# Side-chain edits to an antibody Fv against a meta-cleavage enzyme subunit

A glutamate within reach of both antibody chains marked the helical site studied here, on a subunit of a meta-cleavage enzyme from Pseudomonadota.

Target sequence: MARYEVDRLIQDMSKKEGLIGRVIDTPSDVFEEYGLTPPERTALLEGTPQALASIGVHPILQMHYLMYKNPEMATHVSIKDYSDMLKGGA

Starting Fv: VH: QVQLQESGPGLVKPSQTLSLTCSFSGFSLTESIVAVGWIRQPSGKGLEWLAHIDWRDKKYYNPSLKSRLTISKDTSKNQVSLKITSVTAADTAVYFCAHIFTDVLSLHYWGQGTLVTVSS VL: DIQMTQSTSSLSASVGDRVTITCRASQSINDELNWYQQKPGKAVKLLIYYADTLKSGVPSRFSGSGSGTDYTLTISSLQQEDFATYFCQQYEGSILTFGQGTKLEIK

A model of the two together, with the target as the first chain:
């Protein structure tokens, strides 16, 4: 299970205007504001399903984070599609 | 896809300056929380960190070698360079460059390395 | 200056074995420790960062543990491709220091 701070950031990215942009452009400031640990920050920067799983992020939140960082995914990704992506990305 | 490639002279005479260039792709050194660094390995020996330079242009040097090292970057060319002055046979090694995430100073992606031999 | 000691320079094991490689720091390093794998003629690979976090793409049979001065890399079921040299690395104060390496060989 990911720490609350990690889950809160990912959930807030859908709710707070401009936060997705800040995570992309100035991630260091955002990670500090959310109190993320060094390995959490690094895994979020790796930005892969396996990295997010390694810090305990639930698959649904992994999918949300990846869609926020890569808007092209938002048109094609479902829970089933995401599971298939993990197999191809392992 | 992150890739790094070292280039260097192959052979350098003692007392000369060794110049190395790391060319990379798949990331930019303008991205927050990243750096590029240099590590060397003499034949049959361990790994020795030399220097790294981050996206802010902050430079970090191995204290035992600091007086001989200069690291720099050219962000527009996606290149990082290292110079080592006054080389001796002890500087003969394979030289690697690597992508670093600075929060954990993990060398996430490495080049294949380039051999530099110091010989008269 | 922090020294990293891998007291075992060479270790023999068989495919399927559980293998543990250790690394000791000369002072407490607060989990600021990474693990690498090197095979002859190949680029070095990061396996684990911050003591126990698995890098993306690394098989789950690799795990890291430890705290303070004593850290371990564990391979739960050794595979043919895991025969390599393993290095630990600390980074206190933005100074990177590697252990001497542990060569894992076929028994």
């Amino acid at each position: 299970m990911a720490r609350y701070e990690v889950d809160r950031l990912i959930q807030d990215m859908s709710k707070k205007e401009g936060l997705i942009g800040r995570v992309i452009d100035t991630p260091s400031d955002v990670f500090e504001e959310y109190g993320l640990t060094p390995p959490e920050r690094t895994a979020l920067l790796e930005g892969t399903p396996q990295a997010l799983a390694s810090i305990g992020v639930h698959p649904i939140l992994q999918m949300h984070y990846l869609m926020y960082k890569n808007p092209e995914m938002a048109t094609h990704v479902s829970i089933k599609d995401y599971s298939d992506m993990l197999k191809g990305g392992a | 896809q992150v890739q790094l490639q070292e280039s260097g002279p192959g052979l350098v005479k003692p007392s000369q300056t060794l110049s190395l260039t790391c060319s990379f792709s798949g990331f930019s050194l303008t991205e927050s929380i990243v750096a590029v660094g240099w590590i060397r390995q003499p034949s049959g020996k361990g790994l020795e960190w030399l220097a790294h330079i981050d996206w802010r242009d902050k430079k970090y040097y191995n204290p035992s070698l600091k007086s001989r090292l200069t690291i720099s970057k050219d962000t527009s060319k996606n290149q990082v360079s290292l110079k080592i002055t006054s080389v001796t046979a002890a500087d003969t090694a394979v030289y690697f460059c690597a992508h670093i995430f600075t929060d954990v100073l993990s060398l996430h992606y490495w080049g294949q390395g380039t051999l530099v031999t110091v010989s008269s | 200056d922090i020294q990293m000691t891998q007291s075992t320079s060479s270790l023999s094991a068989s495919v399927g074995d559980r293998v543990t490689i250790t690394c000791r720091a000369s002072q407490s390093i607060n989990d600021e420790l990474n693990w690498y794998q090197q095979k002859p003629g190949k680029a070095v690979k990061l396996l684990i960062y911050y003591a126990d976090t698995l890098k993306s793409g690394v098989p789950s049979r690799f795990s890291g543990s430890g705290s303070g001065t004593d850290y371990t890399l564990t391979i739960s079921s050794l595979q043919q491709e895991d025969f390599a040299t393993y290095f630990c690395q600390q980074y206190e104060g933005s100074i990177l220091t590697f252990g001497q390496g542990t060569k894992l060989e076929i028994k």

All structures and outcomes were computed, and no affinity was measured. Binder residues are prefixed HC (heavy chain) or LC (light chain) and numbered sequentially along each chain; unprefixed residues belong to the target. Each step edited the reference, the best design up to that point.

In the starting model, that glutamate, E46, formed hydrogen bonds with HC H108, LC Y49 and the backbone of LC S56. Nearby, the two chains covered P38, P39 and T42.

## Step 1: HC D103->V

Versus the reference, HC D103->V was predicted to bind far worse. The CDR-H3 aspartate had rested against P38 and R41, whereas the variant could not be placed reliably. Valine may have failed because it removed a negative charge beside the arginine.

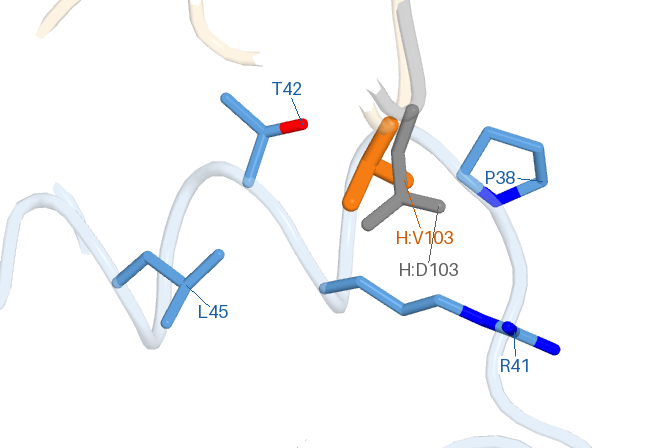
HC D103->V is overlaid on the earlier pose, with the old side chain gray, the new one orange and target P38, R41, T42 and L45 blue. Here and below, any dashes link polar atoms that lie close in one sampled model; some don't hold up in repeat predictions, and the text doesn't count them.

## Step 2: HC E31->K

The predicted effect of HC E31->K on binding was neutral. This CDR-H1 glutamate had no persistent target contact, and lysine only grazed I24 and D25. The position seemed too peripheral for charge reversal to matter, and the edit was not kept.

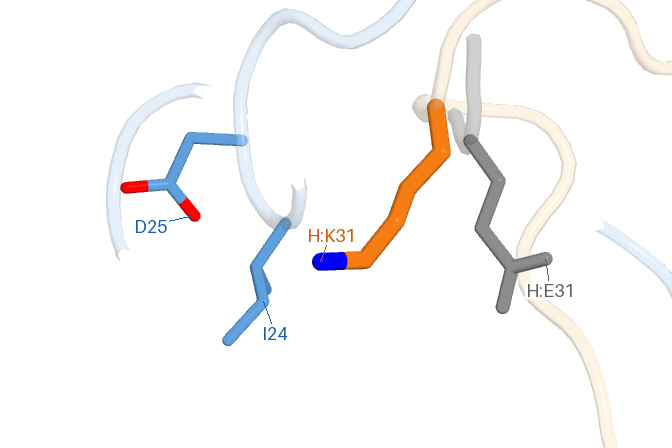
HC E31->K is shown with I24 and D25.

## Step 3: HC F101->L

The Fv carrying HC F101->L fell far short of the reference in predicted binding. The CDR-H3 phenylalanine had lain against T42 and L45; with leucine, no dependable complex emerged. Hydrophobicity alone apparently could not replace the broad, flat ring.

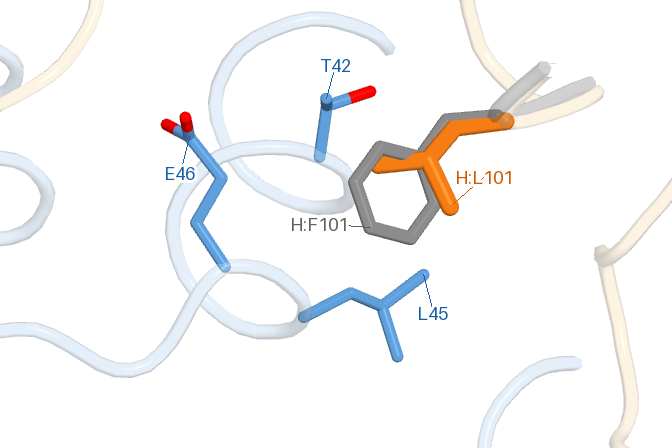
HC F101->L is overlaid on the earlier pose beside T42, L45 and E46.

## Step 4: HC V104->Y

Compared with the reference, HC V104->Y was expected to bind far worse. The CDR-H3 valine had nestled among P38, P39 and T42, and the variant's placement was uncertain. Tyrosine was probably too bulky to sit so close to the helix.

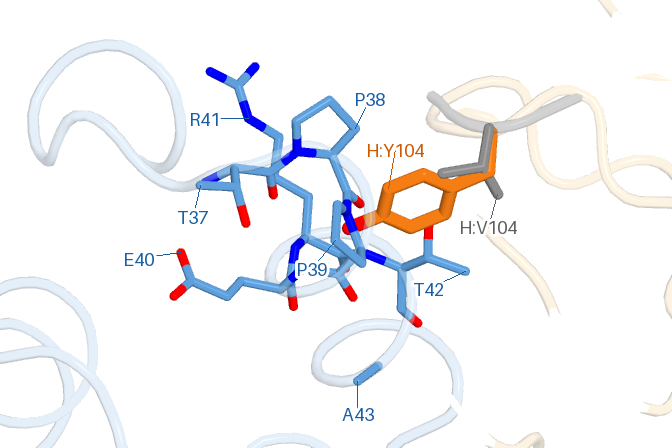
HC V104->Y is superimposed on the earlier pose, with target residues T37 through A43.

## Step 5: LC S56->T

The computed effect of LC S56->T on binding was strongly negative. This CDR-L2 serine had touched and hydrogen-bonded to T48, while its backbone bonded to E46. Threonine retained a hydroxyl but gave no trustworthy pose, suggesting that its branching crowded the site or disfavored the loop's conformation.

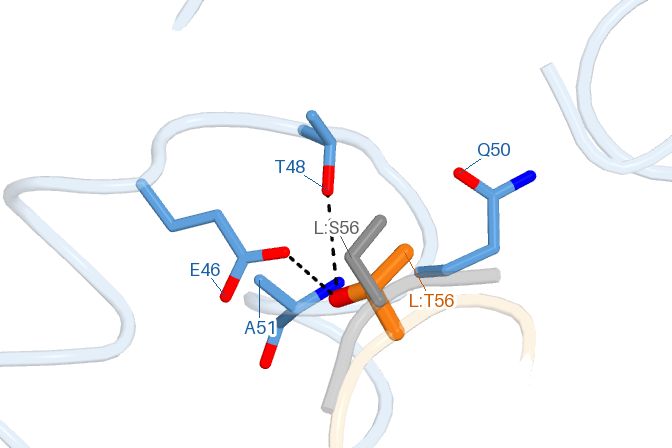
LC S56->T is shown with E46, T48, Q50 and A51.

## Step 6: HC V104->P

The design bearing HC V104->P greatly underperformed the reference in modelled binding. Valine's contacts with P38, P39 and T42 gave way to an unresolved interface. Although compact, proline restricts the backbone and removes its amide hydrogen, either of which could have distorted CDR-H3.

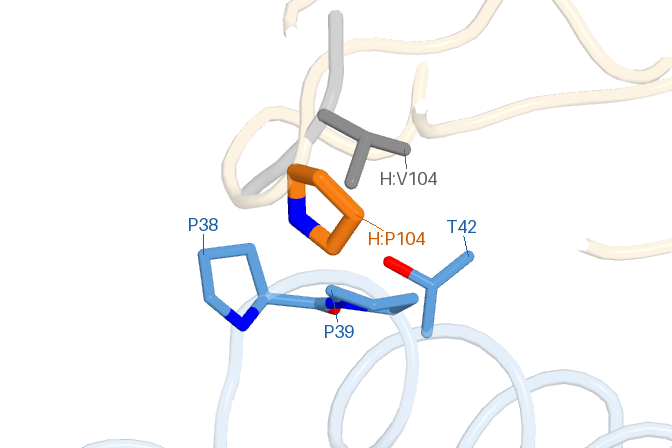
HC V104->P is laid onto the earlier pose beside P38, P39 and T42.

## Step 7: LC Y49->W

Against the reference, LC Y49->W was predicted to bind much more weakly. This framework tyrosine had contacted P39 and T42 and hydrogen-bonded to E46 and the A43 backbone. The variant found no convincing orientation, perhaps because the larger indole, which lacks a hydroxyl, could not reproduce that fit.

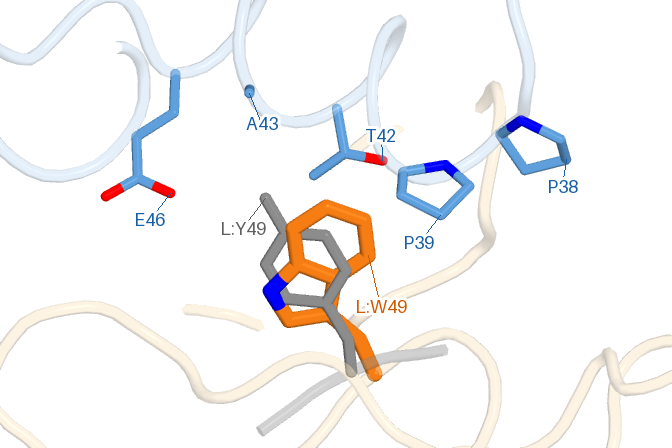
LC Y49->W is shown with P38, P39, T42, A43 and E46.

## Step 8: HC F101->S

HC F101->S had a strongly negative effect on predicted binding. Serine removed the ring that had covered T42 and L45, and the complex could not be modelled with confidence. Together with the leucine result, this pointed to a need for a large aromatic surface.

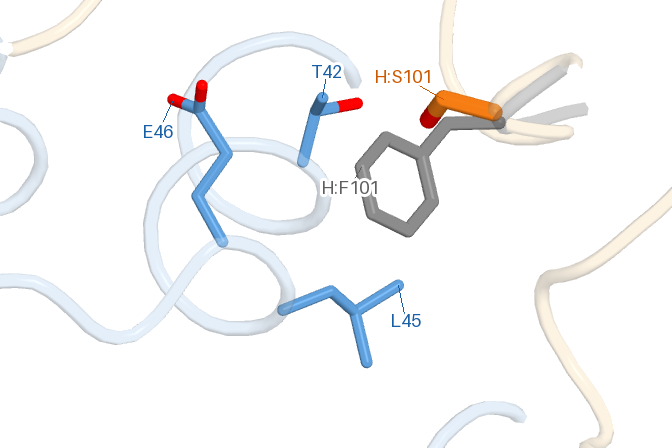
HC F101->S is superimposed on the earlier pose beside T42, L45 and E46.

## Step 9: HC H108->N

The Fv with HC H108->N trailed the reference by a wide margin in computed binding. The CDR-H3 histidine had both leaned on E46 and hydrogen-bonded to it; the variant had no reliable placement. Since asparagine can also donate hydrogen bonds, the ring's shape or reach may have been what mattered.

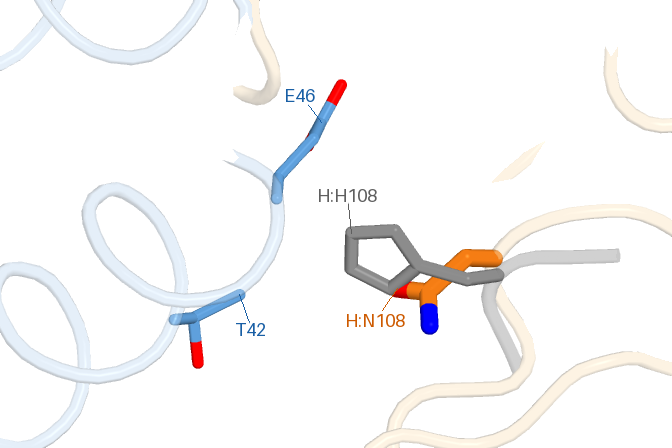
HC H108->N is shown with T42 and E46.

## Step 10: HC V104->T

Versus the reference, HC V104->T was predicted to bind better. Valine had touched P38, P39 and T42; threonine stayed against P38, left P39 and formed a hydrogen bond to T42. Elsewhere, the bond between HC H108 and E46 disappeared.

Threonine resembles valine with one methyl exchanged for a hydroxyl. It plausibly gave T42 a polar partner without tyrosine's bulk or proline's backbone constraint. This design became the reference.

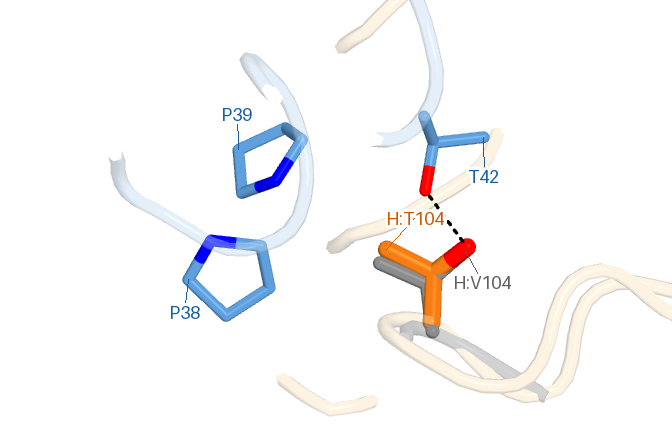
HC V104->T is shown with P38, P39 and T42.

## Step 11: HC D103->Q

The modelled effect of HC D103->Q on binding was strongly negative. Aspartate had again lain against P38 and R41, and glutamine left the pose undetermined. With both a nonpolar and a neutral polar replacement disfavored, a short acidic side chain appeared best suited to the arginine.

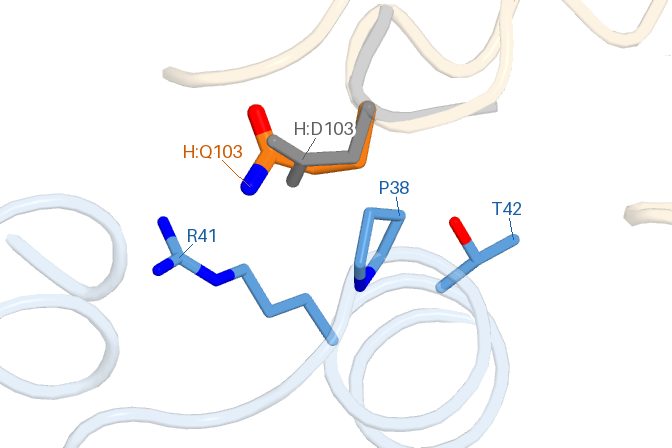
HC D103->Q is overlaid on the earlier pose beside P38, R41 and T42.

## Step 12: LC S56->G

The design carrying LC S56->G outperformed the reference in predicted binding. Glycine gave up serine's contacts with T48 but preserved the backbone hydrogen bond to E46. HC H108 regained its bond to E46, and the LC L54 backbone gained one to target S54. Bonds from LC Y49 to E46 and from the LC G57 backbone to Q50 were lost.

The serine hydroxyl was therefore dispensable. Given threonine's result, extra room or backbone freedom may have let CDR-L2 settle more favorably. The edit was carried forward alongside HC V104->T.

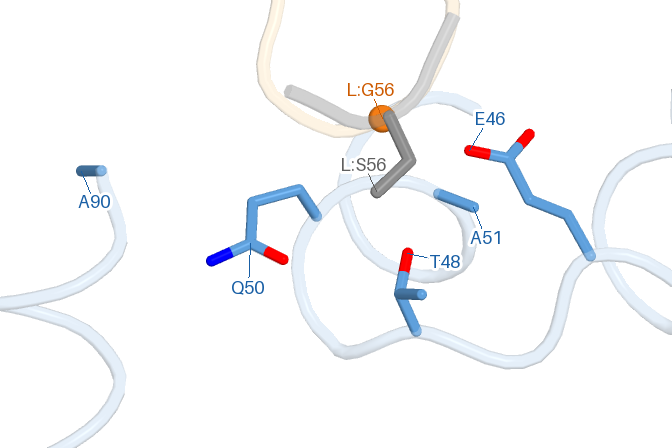
LC S56->G is shown with E46, T48, Q50, A51 and A90.

## Step 13: LC L54->S

Relative to the reference, LC L54->S was expected to bind about equally well. Both residues at this CDR-L2 position bonded to target S54 through their backbone, which probably explained why the side chain mattered little. Leucine was retained.

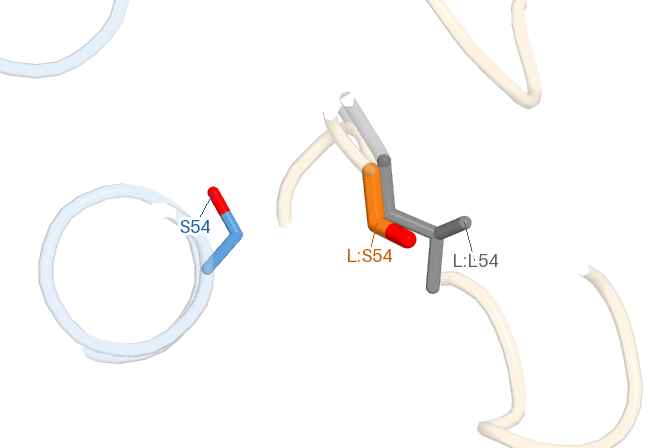
LC L54->S is shown with target S54.

## Step 14: LC E32->K

LC E32->K had an essentially neutral effect on computed binding. Neither glutamate nor lysine engaged the target consistently from this CDR-L1 position, so the reversed charge presumably had no close partner. The reference was unchanged.

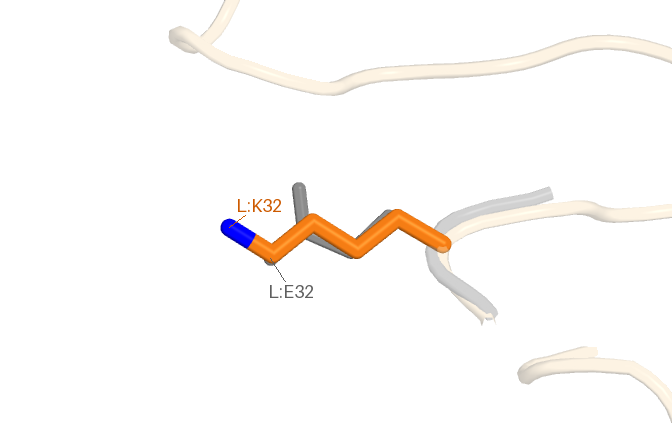
LC E32->K is shown with no target residue near enough to draw.

## Step 15: HC I33->G

The Fv bearing HC I33->G surpassed the reference in predicted binding. The CDR-H1 isoleucine had contacted P27, S28, F31 and L45, whereas glycine only brushed L45. HC D103 also lost contact with P38. These losses did not explain the gain, although glycine may have relieved crowding or loop strain. The edit was kept.

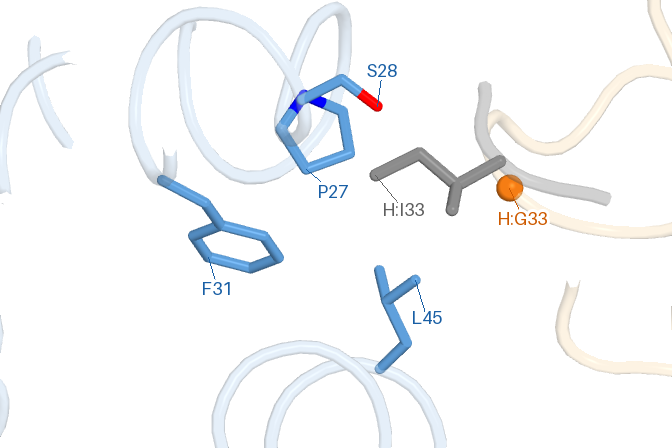
HC I33->G is shown with P27, S28, F31 and L45.

## HC I33->G/HC V104->T/LC S56->G

The best design combined these three edits. Its interface was modelled with confidence, and it was predicted to bind far better than the starting Fv.

Final Fv: VH: QVQLQESGPGLVKPSQTLSLTCSFSGFSLTESGVAVGWIRQPSGKGLEWLAHIDWRDKKYYNPSLKSRLTISKDTSKNQVSLKITSVTAADTAVYFCAHIFTDTLSLHYWGQGTLVTVSS VL: DIQMTQSTSSLSASVGDRVTITCRASQSINDELNWYQQKPGKAVKLLIYYADTLKGGVPSRFSGSGSGTDYTLTISSLQQEDFATYFCQQYEGSILTFGQGTKLEIK

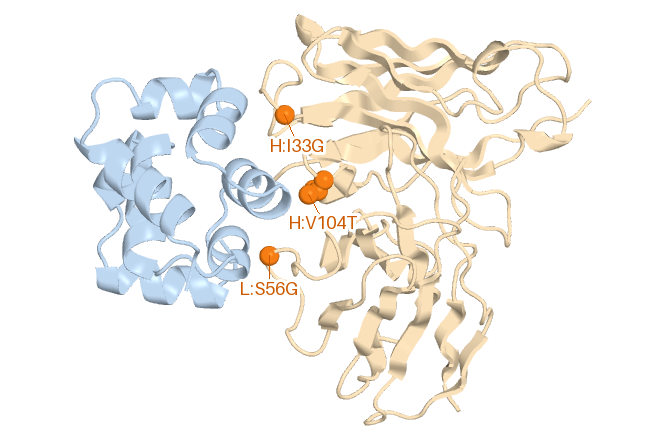
The whole final complex is shown with the target pale blue, the binder pale orange and the side chains that differ from the start as orange spheres.

The predictions favored an interface centered on the helix from P38 to E46, with CDR-H3 supplying much of it. The preferred side chains were an aromatic ring at HC 101 against T42, L45 and E46, aspartate at HC 103 beside R41, a compact threonine at HC 104 bonding to T42, and histidine at HC 108 against E46. Tyrosine was preferred at LC 49, over P39 and T42. Further contacts in the final model came from positions never edited: HC S32 with P27, HC Y109 with E46, LC Y50 with P38 and P39, and LC T53 with P39.

On the flanks, the models favored glycine at HC 33 and LC 56, while charge reversal at HC 31 or LC 32 and serine at LC 54 offered no clear gain. They argued against shrinking the rings at HC 101 or HC 108, neutralizing HC 103, enlarging LC 49, placing tyrosine or proline at HC 104, and adding a branched side chain at LC 56.